Designing a minibinder against ribosome-binding factor A from Bacteroidota

A phenylalanine in a surface loop marks this site on Bacteroidota ribosome-binding factor A, amid strands, other loops and flanking helices. The starting binder, 69 residues long, met it with its second and third helices.

Target: MSVRQEKFEGIIQQHLADIFQRNPEFVNREFVTISKVEVSPDLGYAKVFLSLIKIQNRAEMLRMVNLQNGQIRKQLASKIRNQARIVPELNFIIDDSLDYAFHMDAVLKKVHDEDERKRNENK

Starting binder: SAEERIKALIEFLEKLAKDLPGNKFFVRLARDAMKFFRRQKGIDVEEAKEIVESIKKIYEAIKKEEEEQ

Backbone model:
């Protein structure tokens, strides 16, 4: 990945994060972090990876951000017009790389709750 | 008060981020949560606690992974 792509990825990430914070409806008012942006070599296409802790809300959040894609891109274009000649097409992707940490804790909590209920017979 | 409890959660997130300064994603996640709490009008303290607990679990997973290297 070139230095030009890496710099542009940072610019897009920063502006999109600000857009989502100022327009929470774009992400269904969810707590969302942009974990990374990957831009094509010609800078015309960007994958935007979204991390949302509330796994059950991911589908609706993604539906909303996809519905609003054109409006989001329009606002991005306005913010980067002095920094770039090209406004990339945006593709929003769920980042599930941290799901292991959440699923493991849920399993352990279930086992603990079962053990605690059984042990309450001694008290 | 709710405002004092939210402030304490923000301070806790700040401490976690400072403990992992080289993990760019975790620092961003923690700072985004702090901004979310400051901008979300009327955020429920219990909802904020759930978010912070989840971020703490991510922190613990990163620390465990670093110990295995």
């Amino acid at each position: 990945m070139s230095v030009r792509q890496e710099k542009f990825e940072g610019i897009i990430q920063q502006h999109l994060a600000d857009i989502f914070q100022r327009n929470p409806e774009f992400v269904n008012r969810e707590f969302v972090t942009i974990s990374k942006v990957e831009v094509s070599p010609d800078l015309g296409y960007a994958k935007v990876f979204l991390s949302l802790i509330k796994i059950q809300n991911r589908a609706e959040m993604l539906r909303m951000v996809n519905l609003q894609n054109g409006q989001i891109r329009k606002q991005l274009a306005s913010k980067i017009r002095n920094q770039a000649r090209i406004v990339p097409e945006l593709n929003f992707i769920i980042d599930d790389s941290l799901d292991y940490a959440f699923h493991m804790d849920a399993v352990l909590k279930k086992v603990h709750d079962e053990d605690e209920r059984k042990r309450n017979e001694n008290k | 008060s709710a405002e004092e409890r939210i402030k304490a959660l923000i301070e806790f997130l700040e401490k976690l981020a400072k403990d992992l300064p080289g993990n760019k994603f975790f620092v961003r996640l923690a700072r985004d949560a702090m901004k979310f709490f400051r901008r979300q009008k009327g955020i429920d303290v219990e909802e904020a606690k759930e978010i912070v607990e989840s971020i703490k679990k991510i922190y613990e997973a990163i620390k465990k992974e670093e110990e295995e290297q």

All structures and effects on binding described here came from computational prediction, not from experiment. Each design was made from the current lead and compared with it, and substitutions were carried forward only when a design took over that role.

The first design, E47D/S54K, changed helix 3, where E47 formed a salt bridge with target K54 and S54 lay against target I53 and F102. The predicted effect was negative. The aspartate kept the bridge, but the new lysine missed target F102, suggesting that a charge suited this hydrophobic patch poorly.

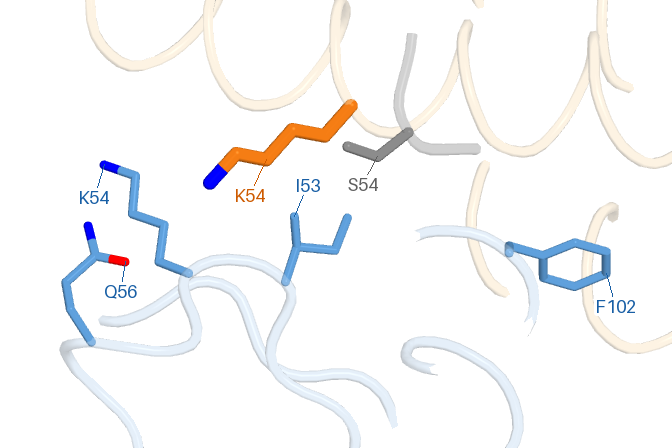
S54K near target I53, K54 and F102, with the old side chain gray, the new one orange and target residues blue. Dashes in these pictures mark polar contacts in a single prediction; a bond that most other predictions lack is treated as absent in the text.

K18E/R28N paired a helix 1 position lacking steady target contact with R28 in helix 2, which touched target Q13 and T33 and hydrogen-bonded to the backbone of target I34 and S35. It was predicted to be very damaging. Asparagine only grazed Q13 and T33, probably too short to reach that backbone, though K18E may have contributed.

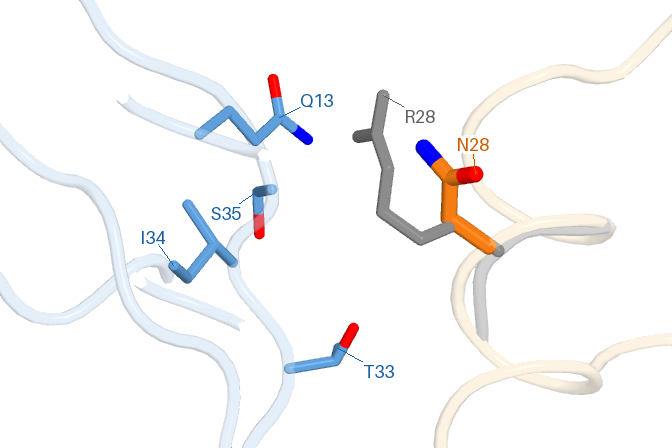
R28N beside target Q13, T33, I34 and S35.

In F25L/S54I, the residues replaced were F25 in helix 2, resting on target S35 and L98, and the serine facing target I53 and F102. The pair was predicted to be beneficial and became the current lead. Both positions kept their partners, and binder E50 gained a salt bridge to target K54. Leucine may have fitted more easily, and isoleucine offered more nonpolar surface than serine.

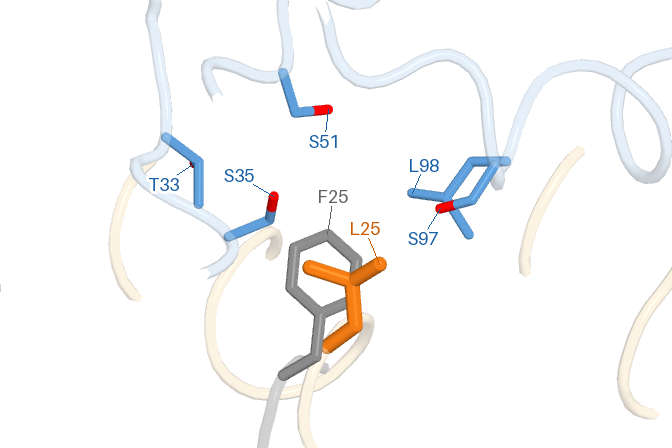
F25L near target S35 and L98.

L29V shortened a helix 2 residue that contacted target F31 and I53. The predicted effect was positive, and this design took over as the current lead. Valine sat against target F31 and T33, while binder I58 reached target I53 and binder E65 reached target Y100. The smaller side chain plausibly let helix 3 settle closer.

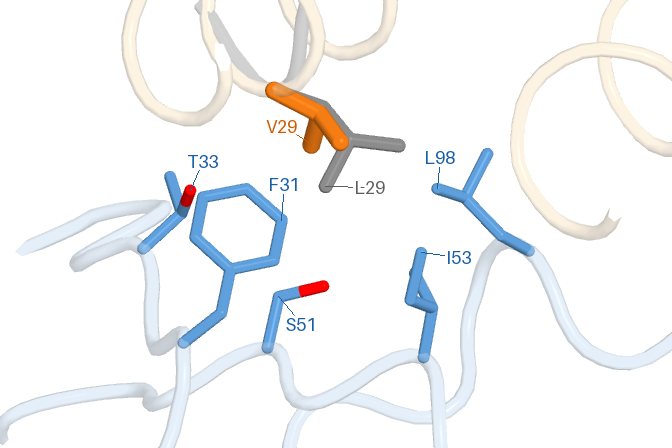
L29V among target F31, T33 and I53.

D32R/A33P altered neighbors in helix 2 that both touched target F31, with D32 also hydrogen-bonding to target T33. This was predicted to be severely harmful. No reliable bound arrangement emerged, leaving no contacts to interpret. Proline could have disrupted the helix, and arginine could have spoiled the hydrogen bond.

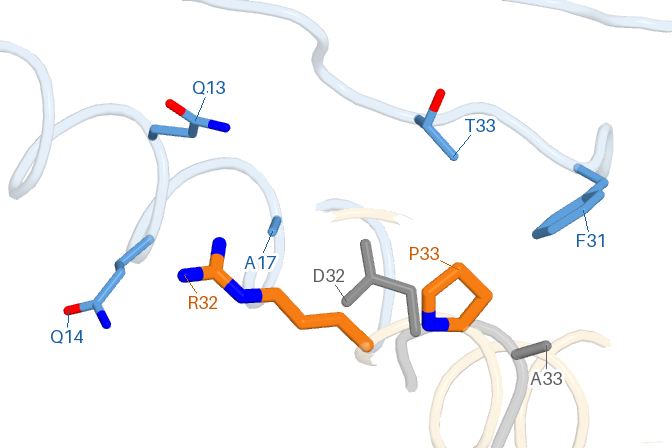
D32R/A33P near target F31 and T33.

I54L/A61K changed the helix 3 residues lying on target I53 and F102 and on target A101, respectively. It was predicted to be neutral. Leucine kept the same partners, consistent with a need for nonpolar bulk, and lysine lay along target Y100 and A101.

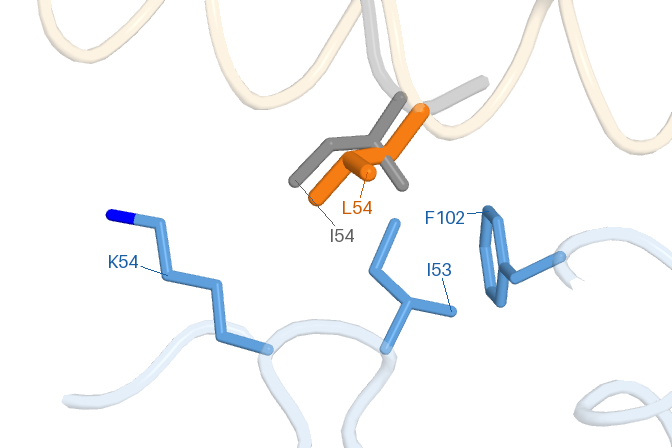
I54L beside target I53 and F102.

F36M replaced a helix 2 ring that covered target E30 and F31. The substitution was predicted to be tolerated. Methionine retained only F31, so neither the ring nor the E30 contact seemed essential.

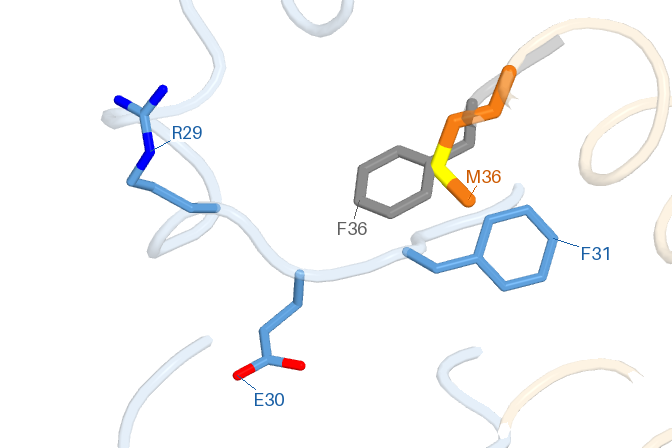
F36M beside target E30 and F31.

E47Q/E50M removed two acids from helix 3: E47 now only brushed target K54, whereas E50 formed a salt bridge with it. The predicted effect was negative. Glutamine made no steady contact and methionine scarcely reached the lysine, so lost charge pairing was the likely cost.

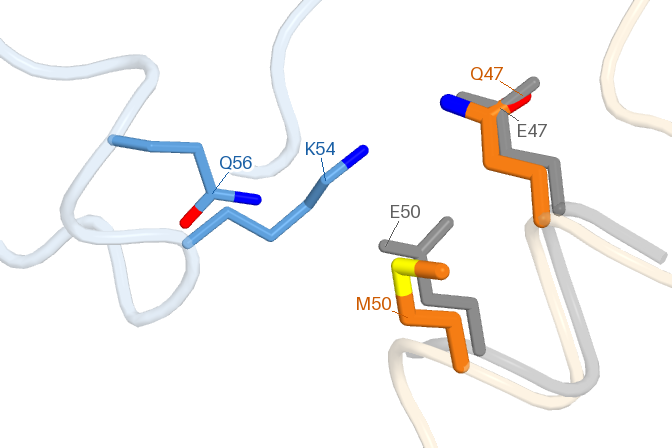
E47Q/E50M near target K54 and Q56.

F36M/I58K combined the methionine substitution beside target E30 and F31 with a change at I58, a helix 3 residue nestled among target I53, L98 and F102. The design was predicted to be strongly deleterious. Lysine gained a salt bridge to target D99 and a hydrogen bond to the target L98 backbone, but lost F102. Since F36M alone was tolerated, the lysine was probably responsible, its polar bonds failing to repay the lost hydrophobic fit.

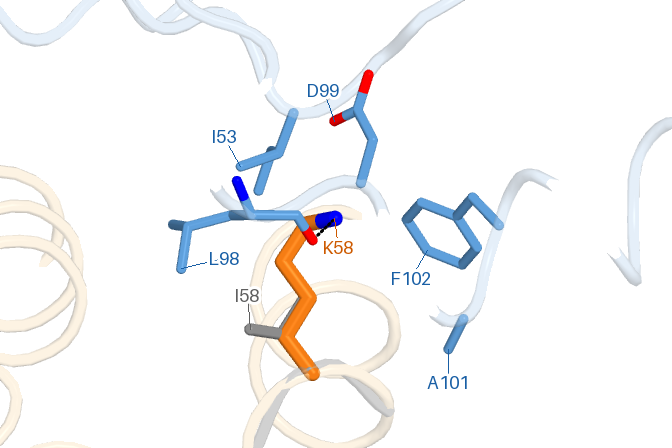
I58K among target I53, L98, D99 and F102.

L25F restored the original ring where leucine touched target S35 and L98. It was predicted to be highly damaging. Phenylalanine kept those partners, but the binder shifted, and its D32, I58 and A61 lost packing against target T33, I53 and A101, respectively. The ring appeared too bulky for the current lead's arrangement.

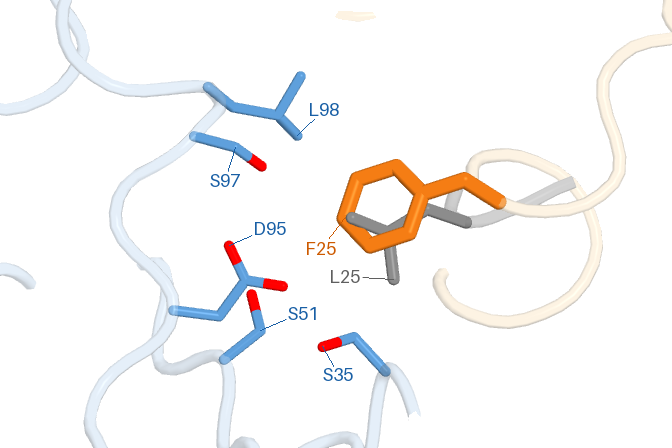
L25F near target S35 and L98.

I54V/I55L changed adjacent helix 3 residues that both met target I53, with I54 also reaching target F102. The pair was predicted to be harmful. Both still touched I53, but valine fell short of F102. That echoed the loss seen with lysine here, although neither substitution was tested alone.

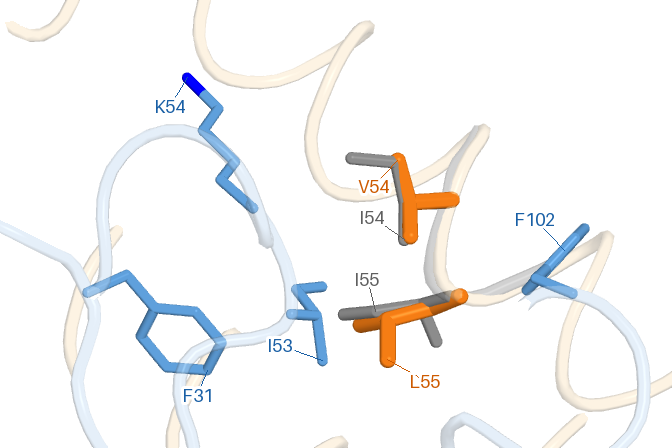
I54V/I55L near target I53 and F102.

I55A/I62T replaced the isoleucine against target I53 and another in helix 3 that grazed target Y100. Its predicted effect was negative. Alanine hardly reached I53, and binder E50 and E65 lost packing on target K54 and Y100. Threonine gained a hydrogen bond to Y100, apparently too little compensation.

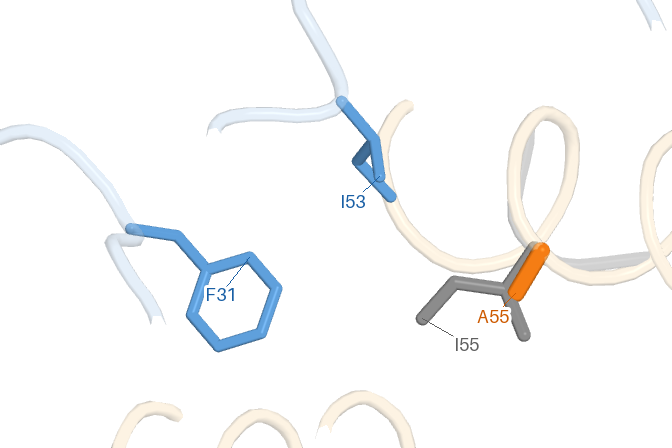
I55A near target F31 and I53.

I58V trimmed one carbon from the residue contacting target I53, L98 and F102. This was predicted to be very deleterious. Valine left I53 and F102 and merely skimmed target L98 and M104, suggesting that hydrophobicity without sufficient reach was not enough.

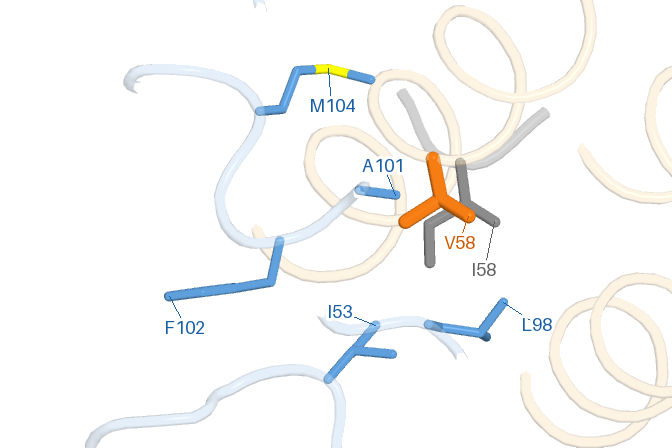
I58V among target I53, L98, F102 and M104.

V29F/R39T changed the valine on target F31 and T33 and a helix 2 arginine hydrogen-bonded to target Q21. The predicted effect was strongly negative. Phenylalanine also reached target I53, but the binder moved, its I58 lost that same residue, and its E50 lost the salt bridge. Crowding was a plausible cause, although threonine also gave up the Q21 hydrogen bond.

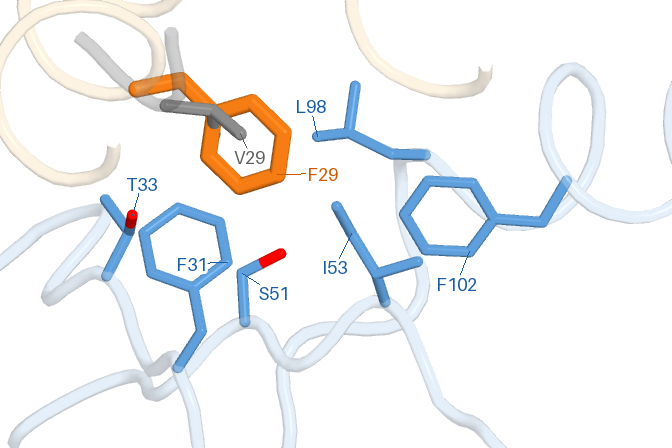
V29F among target F31, T33 and I53.

I62L/K64V altered helix 3 residues in glancing contact with target Y100 and L108. The design was predicted to be harmless. Neither replacement held a steady contact, so these positions appeared peripheral.

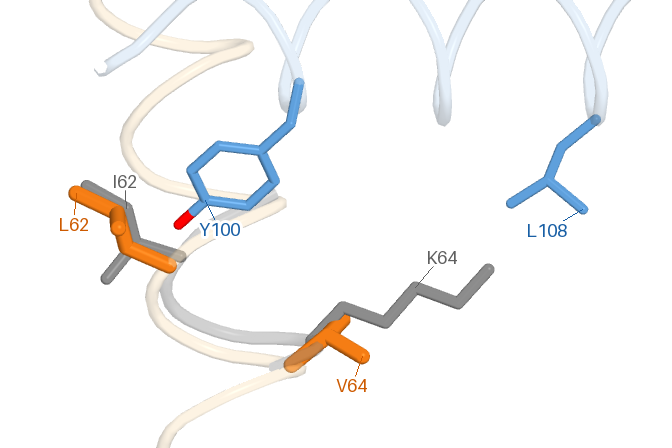
I62L/K64V near target Y100 and L108.

V29E put an acid in place of the valine against target F31 and T33. It was predicted to be severely damaging. Glutamate instead hydrogen-bonded to target S51 and touched target L98, while binder I58 lost target I53. Burying a charge in these largely nonpolar surroundings probably cost more than the bond returned.

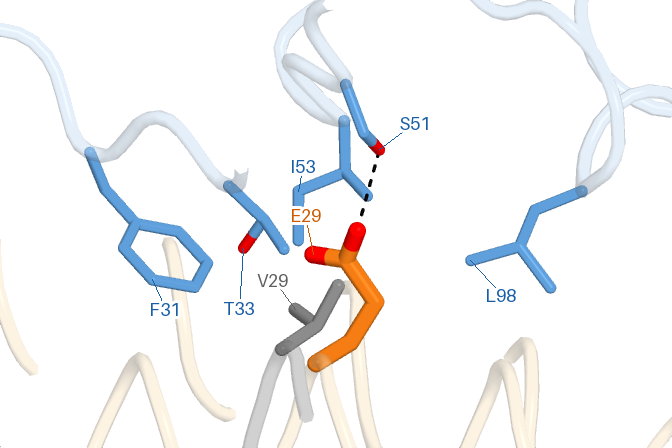
V29E among target F31, T33, S51 and L98.

E50Y/E65D replaced the salt bridge partner of target K54 and a helix 3 glutamate that lay against target Y100 and hydrogen-bonded to it. The pair was predicted to be deleterious. Tyrosine touched K54 without pairing charges, and aspartate kept the hydrogen bond but not the packing. Either loss could have mattered.

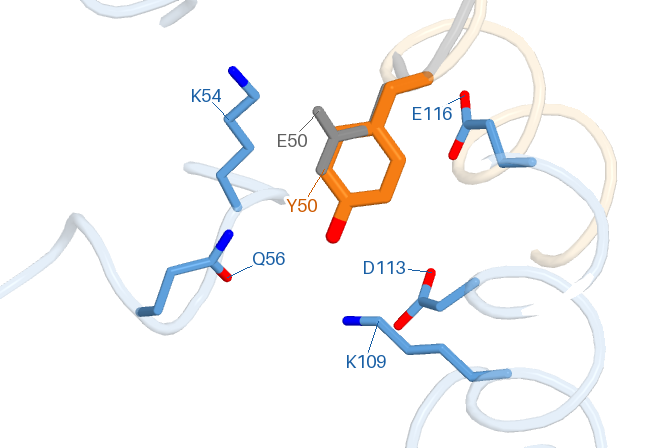
E50Y near target K54, with the old binder overlaid on the new pose.

E65Y changed only the glutamate bonded to target Y100. The predicted effect was neutral. Tyrosine rested against Y100 without the hydrogen bond, which therefore seemed dispensable.

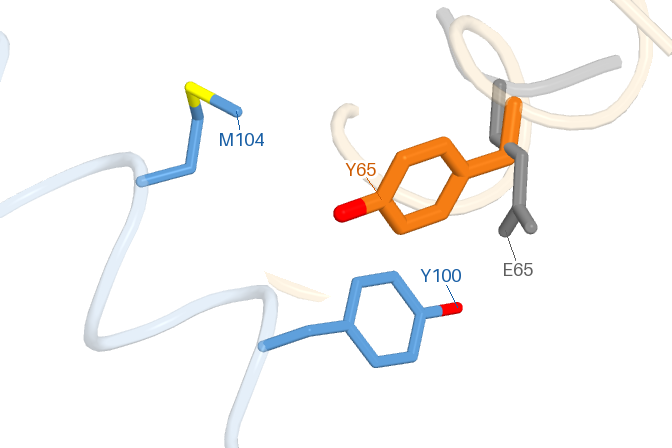
E65Y near target Y100 and M104.

L25A/E65L replaced the leucine on target S35 and L98 together with the glutamate on target Y100. It was predicted to be harmful. Alanine kept only L98, binder V29 left target F31 and T33, and the new leucine touched target Y100 and M104. Given the tolerance for E65Y, an underfilled position 25 was the likelier cause.

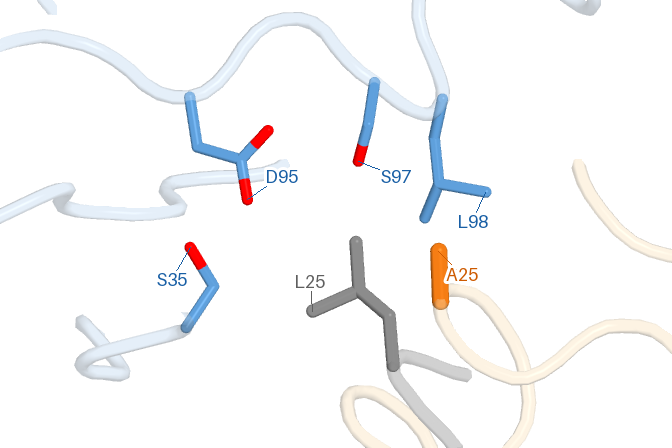
L25A near target S35 and L98.

The best design overall carried F25L/L29V/S54I. It was predicted to be advantageous relative to the start, and its interface was modelled with confidence.

Final binder: SAEERIKALIEFLEKLAKDLPGNKLFVRVARDAMKFFRRQKGIDVEEAKEIVEIIKKIYEAIKKEEEEQ

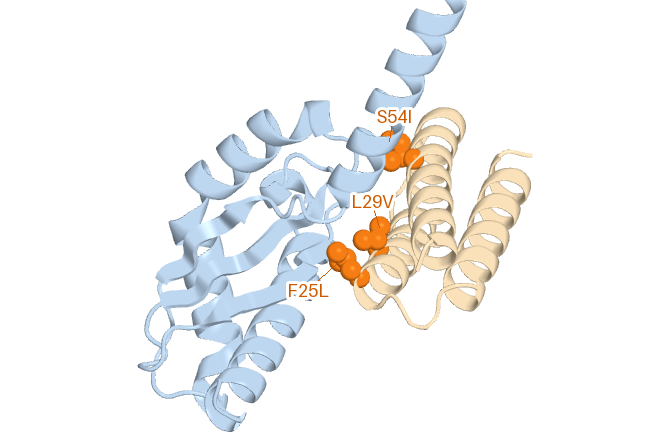
The final complex, with the target pale blue, the binder pale orange and side chains that differ from the start as orange spheres.

For this target, the predictions favored closely sized aliphatic side chains at the center of the interface: leucine at binder position 25 against target S35 and L98, valine at 29 against target F31 and T33, isoleucine or leucine at 54 against target I53 and F102, and isoleucine at 58 among target I53, L98 and F102. With evidence only from paired substitutions, they also favored keeping binder I55 on target I53, binder R28 for the target's strand backbone, binder D32 and A33 beside target F31, binder R39 for target Q21, and an acid at 50 for target K54.

Binder positions 36, 61, 62, 64 and 65 appeared more permissive. The predictions argued against charges at 29, 54 and 58, aromatic rings at 25 and 29, undersized side chains at 25, 54, 55 and 58, and probably proline within helix 2. New polar bonds did not rescue designs that lost the central hydrophobic packing.